Edits at a nanobody's interface with a DUF190 domain-containing protein

Target, a DUF190 domain-containing protein, possibly a single domain of it: METAFSITVTLNLKHKKLPYGKFSLGRDKVSSMEIFSMLKGRGGSEHSCSIQMDLTQEITGLPVPIGMIHCSLEELKENVSVISREIFRIAQLEEGEIIPLK

Starting nanobody, numbered sequentially along the chain: QVQLQESGGGLVQPGGSLRLSCAASGFTFSDNNMYWVRQAPEKGLEWVSTIISFNGKKYYKDSVKGRFTVSRDNAKNTLYLQMNSLKPEDAAQYYCAAILDDDDEDEAYRGQGTQVTVSS

Predicted structure:
Amino acid sequence: METAFSITVTLNLKHKKLPYGKFSLGRDKVSSMEIFSMLKGRGGSEHSCSIQMDLTQEITGLPVPIGMIHCSLEELKENVSVISREIFRIAQLEEGEIIPLK
Amino acid sequence: QVQLQESGGGLVQPGGSLRLSCAASGFTFSDNNMYWVRQAPEKGLEWVSTIISFNGKKYYKDSVKGRFTVSRDNAKNTLYLQMNSLKPEDAAQYYCAAILDDDDEDEAYRGQGTQVTVSS
């Protein structure tokens, strides 16, 4: 059975949670945890930030959170840049190797 | 061999409390994150709670936050779920789970579960 790691982004609005995005990180636990540890935010007890970022691990189709932070919009911008950079680094890709799907 | 055995389920009135236990063997309990998941009849499996091994951080599904508390006792290889203010929506078969890191692939394990019934 294979497991997969993702970082999900949820906007915590006053009356609902809005899924904003998901970054697939692959199957390597160590690399996924390293990426998540680079992200800026506050752990567990945060109540004043409206953006939640979760590291999830999939168990037989069920994503389970194994890390959670809350961040500001400015921190989200920085975090997305970090995630994008690290995904390319782990895949050993350069920007010129990305070919748009037709 | 990996074994997980849940206990502590039962019938309780709304607003009541139950404490679930999960006895673990066959792996290094203290090195592994542990999870509670649940399944109501004819419904899919649902994540309830996570407790992280290396730092002890705890995460909960929003609908149980503030009512449920996950904990572990590494000396007894036992995982717990304290469930307070139970609602009919919490009625389900509850499973403890672990994902063990193997050289080639991770393996997910769960026990046979324990039934929680909340009567109206």

All structures and binding outcomes described here are computed predictions, and none is measured in an experiment.

1. The mutant T28A/I99T is predicted to strengthen binding and becomes the working design. In the binder's CDR3, I99 rests against target Q57 and I59, and the smaller threonine keeps only the contact with I59. Nearby, binder D106 gains a salt bridge to target K29, and binder A108 settles against target I59. Position 28 in CDR1 has no lasting contact before or after, so an adjustment of CDR3 is the likelier cause, although the two edits are not tested separately.

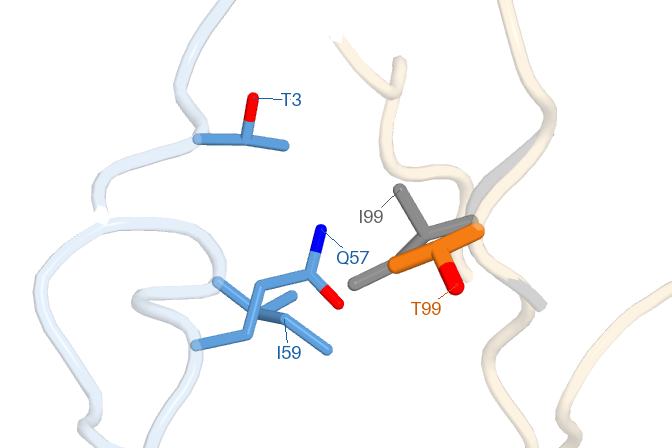
I99T beside target T3, Q57 and I59, with the old side chain in gray, the new one in orange and target residues in blue. Throughout, dashed lines are the polar contacts of just the one model drawn; the text counts only contacts that most of the models share.

2. D106F/A108L comes out behind the working design in the prediction. Binder D106 gives up its salt bridge to target K29 and its hydrogen bond to Q57, and the phenylalanine lies against target A4 and F5 instead. Leucine at 108 still meets target I59, but binder Y35 and T99 both lose that residue, and Y35 also leaves target I66. Binder K65 meanwhile approaches the like-charged target K17. The new nonpolar contacts apparently do not repay these costs.

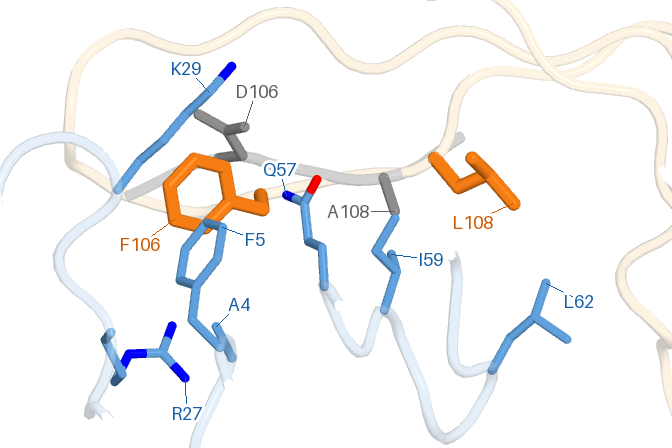
D106F/A108L among target residues including A4, F5, K29, Q57 and I59.

3. With S53A/K57D/T99I, predicted binding is essentially unchanged, and the working design stays. The two CDR2 positions make no sustained contact in either form. Isoleucine at 99 again reaches target Q57 as well as I59, but binder Y35 loses target I59, binder W47 loses target M68, and a salt bridge from binder D101 to target K29 disappears. The gain and the losses may roughly cancel.

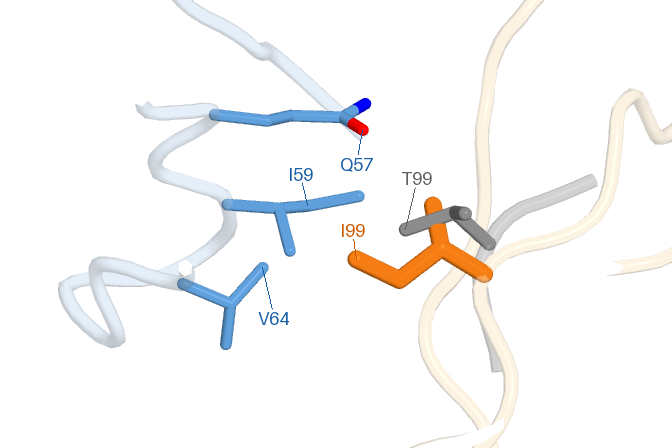
T99I with target Q57, I59 and V64.

4. Y59H/D104S/D106N is predicted to weaken binding greatly. In CDR2, histidine keeps the tyrosine's contacts with target G67 and M68 and adds I66, while position 104 remains out of steady contact. The clearest loss is at 106, where neutral asparagine forms neither the salt bridge to target K29 nor the hydrogen bond to Q57, and only grazes the target's first three residues. That loss plausibly contributes, though the histidine may share the responsibility.

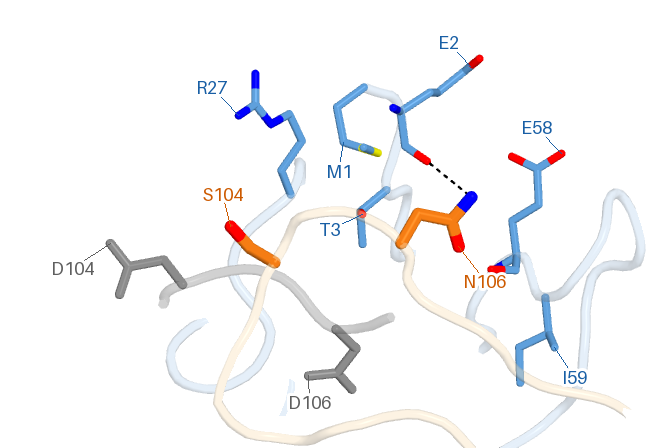
D106N and D104S near target M1, E2, T3 and R27, with the old binder laid onto the new pose.

5. D102S/D104Y comes out about level in the prediction and is not carried forward. Neither CDR3 position holds a contact with the target, before or after. Removing two negative charges and adding an aromatic ring makes little difference, which suggests that these side chains contribute little to recognition in this design.

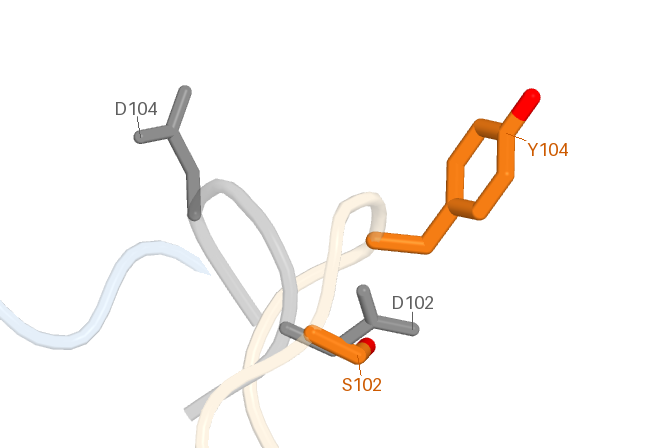
D104Y and D102S, with the old binder laid onto the new pose and no target residue close enough to draw.

6. The prediction puts Y35N/T99I/D106W far behind. Binder Y35 in CDR1 covers a nonpolar patch formed by target I59, V64 and I66, whereas the short, polar asparagine only brushes V64. Binder T50 also loses its hydrogen bond to the backbone of target P65, and binder W47 and D101 part from target M68 and K29, respectively. Isoleucine at 99 adds contact with target Q57, and tryptophan trades the polar bonds of D106 for packing against target F5 and K29. Uncovering the nonpolar patch is a likely cause, though it is not isolated here.

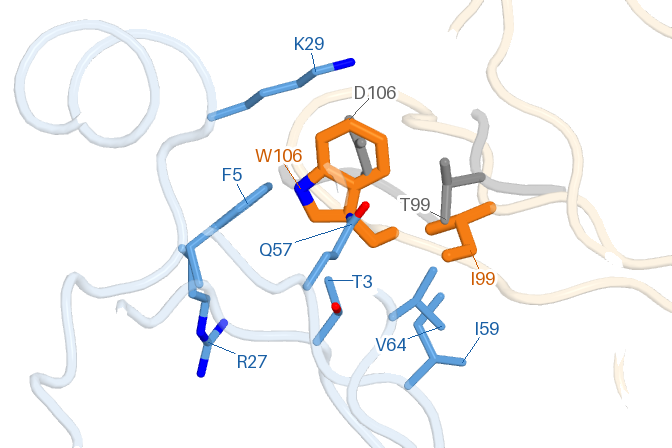
D106W and T99I with target residues including F5, K29, Q57 and I59.

7. I52V/Y59H/E107R is predicted to weaken binding. CDR2 itself looks well engaged: valine still meets target I66, binder T50 joins it there, and histidine hydrogen-bonds to the I66 backbone while lying along target I66, G67 and M68. Position 107 has no steady contact with either charge, but its neighbour D106 loses both its salt bridge to target K29 and its hydrogen bond to Q57. The charge reversal may disturb CDR3, although the CDR2 edits cannot be excluded.

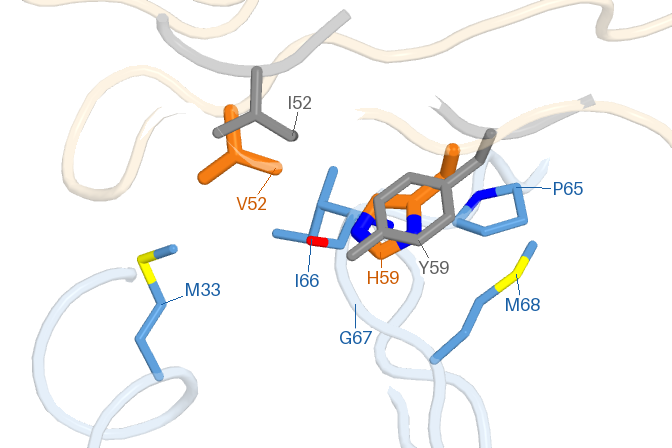
Y59H and I52V with target M33, P65, I66, G67 and M68.

8. Y35W/D102S falls far behind in the prediction. Tryptophan retains target I59 and V64 but loses I66, and binder T99 no longer reaches target I59. Position 102 makes no steady contact, and the same serine is tolerated in mutant 5, so Y35W is the probable cause. The larger double ring seems to fit this patch less well than tyrosine, despite offering more nonpolar surface.

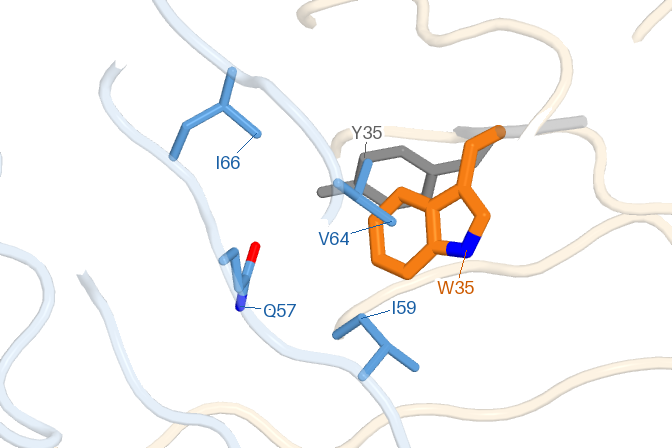
Y35W with target Q57, I59, V64 and I66.

9. Y59S/E105D/A108D is predicted to weaken binding sharply. The mutant cannot be placed on the target with confidence, so only the old contacts offer clues. Serine removes the ring that lies on target G67 and M68, and aspartate at 108 puts a charge where alanine meets the nonpolar target I59. Either could be costly. Binder E105 only skims target R27 in the working design, making its shortening a less obvious suspect.

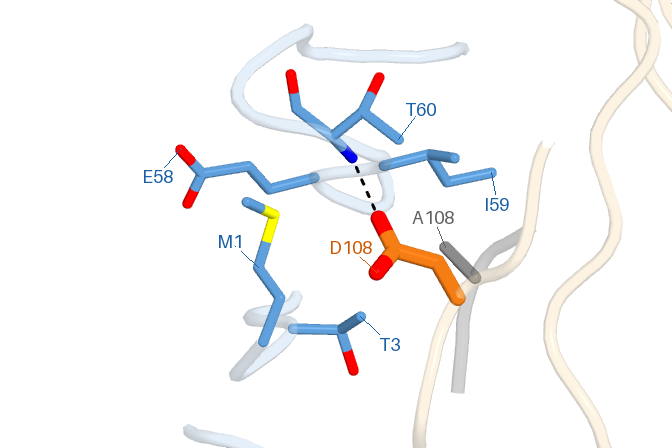
A108D with target M1, T3, E58, I59 and T60.

10. Y35F/Y59S also comes out far behind, with no reliable predicted pose. Phenylalanine removes only the hydroxyl from the ring that covers target I59, V64 and I66, while serine removes the whole ring facing target G67 and M68. Y59S is shared with mutant 9, which points toward binder position 59, but whether Y35 needs its hydroxyl remains open.

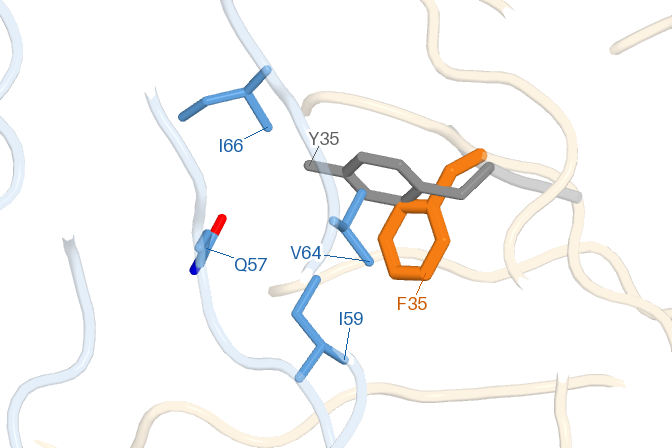
Y35F with target Q57, I59, V64 and I66.

11. For Y59K/A108N, predicted binding is much weaker. Again no dependable arrangement of the complex emerges. Lysine is long, but its flexible, charged chain is probably a poor substitute for a flat ring against target G67 and M68. Asparagine at 108 also brings a polar amide to the position facing target I59, and the two effects cannot be separated.

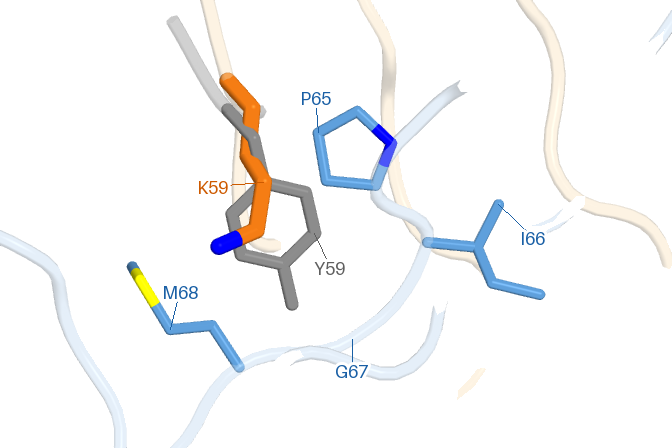
Y59K with target P65, I66, G67 and M68.

12. T50Y/D104Y/D106F lands far behind in the prediction, and its pose is uncertain. In the working design, the small binder T50 hydrogen-bonds to the backbone of target P65, a bond that a bulky tyrosine is unlikely to reproduce in the same space. D104Y is tolerated in mutant 5, and D106F, which removes the polar bonds to target K29 and Q57, accompanies a smaller setback in mutant 2. Crowding at position 50 is therefore a reasonable, though unproven, explanation.

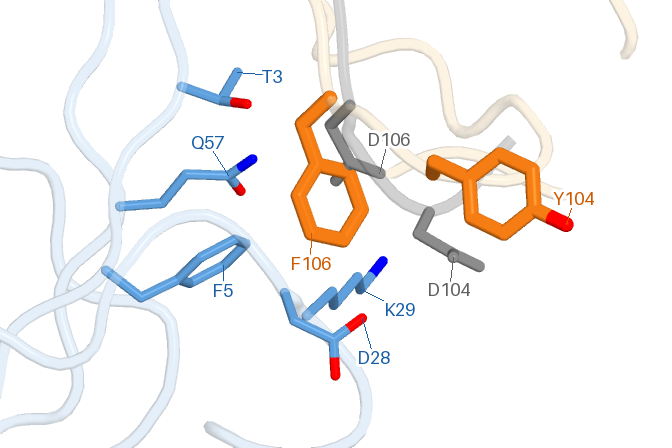
D106F and D104Y near target T3, F5, D28, K29 and Q57, with the mutant laid onto the earlier design's pose.

13. T99I/D106F/A108L comes out ahead in the prediction and becomes the working design. Binder F106 gives up the aspartate's bonds to target K29 and Q57, but nestles against target T3, F5 and K29 and forms a backbone-to-backbone hydrogen bond with M1. Binder I99 spans target Q57 and I59, and L108 also rests on I59. The gain comes even though binder Y35 loses target I59 and the framework residues V37 and L45 lose target L62. This mutant differs from mutant 2 only by T99I, so isoleucine makes the difference in this setting. Since it brings no net gain in mutant 3, the CDR3 side chains appear to cooperate, perhaps with I99 helping to seat the ring of F106.

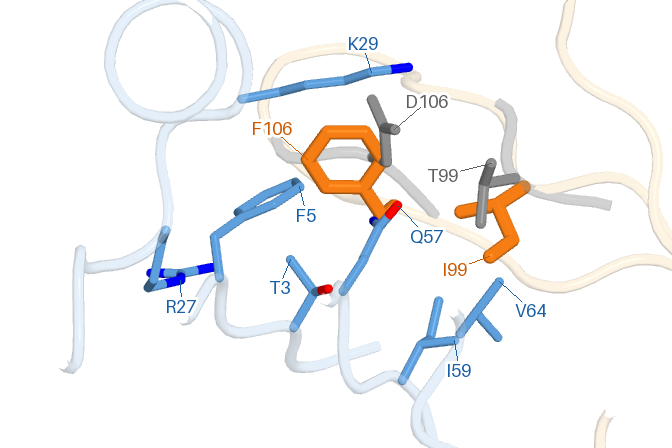
D106F and T99I with target residues including T3, F5, K29, Q57 and I59.

14. Against the new working design, D104Y/L108P is predicted to weaken binding greatly. Position 104 only grazes target R27 in either form. Proline at 108 keeps just a faint touch on target I59 and T60, and binder F106 loses both its hydrogen bond to target M1 and its contact with T3. Binder Y35 regains target I59, and V37 and L45 regain target L62, without making up the deficit. Proline's restricted backbone probably bends CDR3 away from its favored shape.

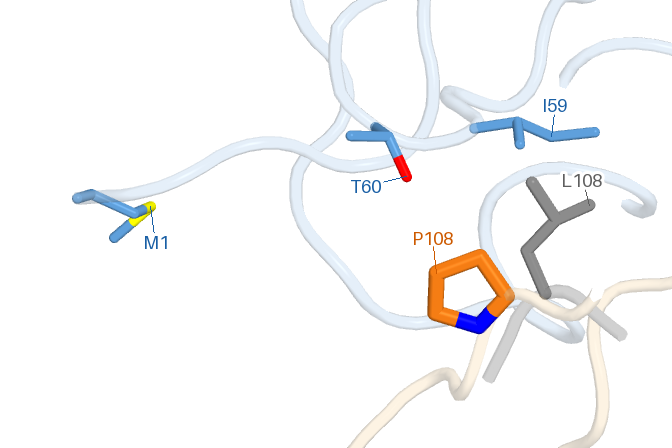
L108P with target M1, I59 and T60.

15. I99S/F106R comes out behind in the prediction. Serine scarcely reaches target Q57 and I59, where isoleucine fits closely. Arginine loses the phenylalanine's packing and backbone hydrogen bond and brings a positive charge near target R27. Binder D101 gains a salt bridge to target K29 and binder L45 recovers target L62, but Y35 slips off target I66. Reduced packing and charge repulsion are both plausible causes.

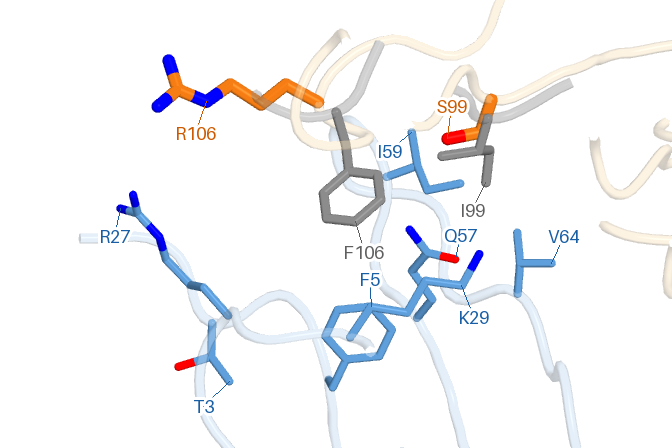
F106R and I99S with target residues including T3, F5, R27, K29, Q57 and I59.

16. Y59N/L108Q is predicted to weaken binding severely, leaving no trustworthy pose. In the working design, binder Y59 lies across target I66, G67 and M68, and binder L108 meets target I59. Both edits put polar amides at largely nonpolar contacts. The result echoes mutants 9 and 11, which alter the same pair of positions, and likewise cannot be assigned to one edit.

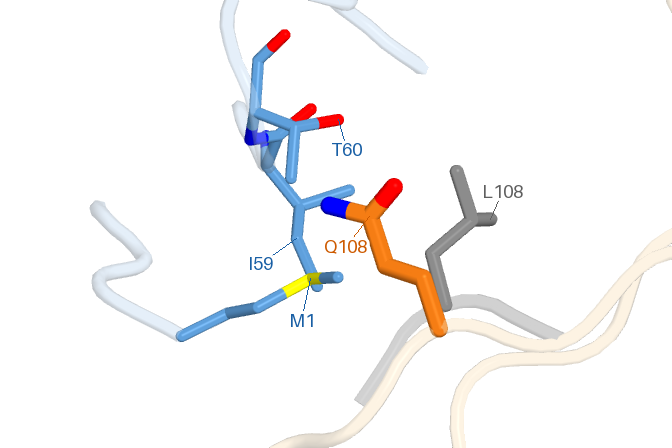
L108Q near target M1, I59 and T60, with the mutant laid onto the earlier design's pose.

17. The prediction places I99D/F106V far behind. Aspartate at 99 hydrogen-bonds to target Q57 and still contacts I59. Valine at 106, however, loses the phenylalanine's hold on target M1, T3, F5 and K29 and only brushes Q57 and I59. Binder W47 gains target L62, while Y35 loses target I66. The new hydrogen bond seems a poor exchange for the ring's contacts, and placing a charge beside target I59 may add to the cost.

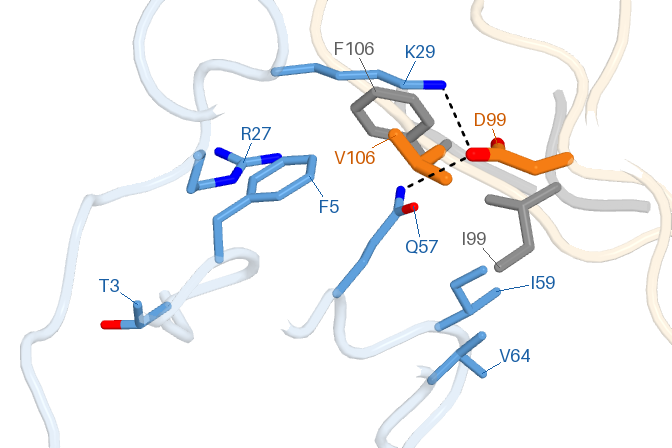
F106V and I99D with target residues including T3, F5, K29, Q57 and I59.

18. F106L/E107Y is predicted to weaken binding. Leucine keeps the contact with target T3 but loses F5, K29 and the backbone hydrogen bond to M1. Position 107 touches the target only lightly as either glutamate or tyrosine, so the change at 106 is the likelier cause. Nonpolar character alone seems insufficient there, with the reach and flat face of phenylalanine also mattering.

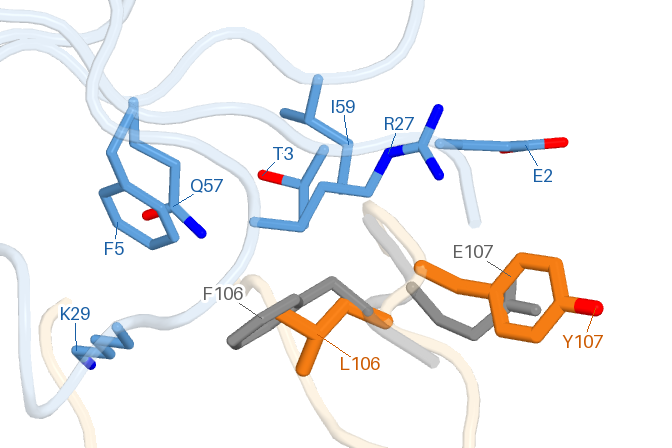
F106L/E107Y with target residues including T3, F5, K29 and I59.

The best design is mutant 13, which comes out far ahead of the starting nanobody in the prediction and has a confidently modelled interface. Position 99 has returned to isoleucine, so its net edits are T28A/D106F/A108L.

Final sequence: QVQLQESGGGLVQPGGSLRLSCAASGFAFSDNNMYWVRQAPEKGLEWVSTIISFNGKKYYKDSVKGRFTVSRDNAKNTLYLQMNSLKPEDAAQYYCAAILDDDDEFELYRGQGTQVTVSS

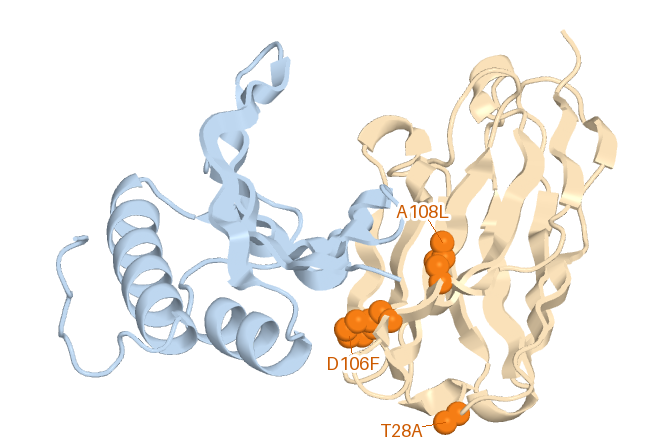
The whole final complex, with the target in pale blue, the binder in pale orange and the side chains that differ from the start as orange spheres.

The predictions favor a binder that covers the largely nonpolar target strand from V64 to M68. Binder Y35 lies on target V64 and I66, W47 on V64 and P65, I52 on I66, and Y59 on I66, G67 and M68, while the small T50 hydrogen-bonds to the target backbone at P65. Every mutant that replaces Y35, T50 or Y59 falls behind, although each also carries other edits, so the two tyrosines and the threonine are best retained. Around this core, binder F54 meets target M33, D62 forms a salt bridge with target K17, and E105 hydrogen-bonds to the backbone of target M1.

In CDR3, the predictions favor a matched set of nonpolar side chains: isoleucine at 99 against target Q57 and I59, phenylalanine at 106 against target T3, F5 and K29 with its backbone bonded to M1, and leucine at 108 against target I59. Threonine at 99 with aspartate at 106 is a less favored polar alternative, so these positions are best chosen together. Binder positions 102 and 104 appear tolerant in that polar setting. The combined edits argue against proline or polar residues at 108, against serine or aspartate at 99, and against exchanging F106 for a smaller aliphatic side chain or for a positive charge near target R27.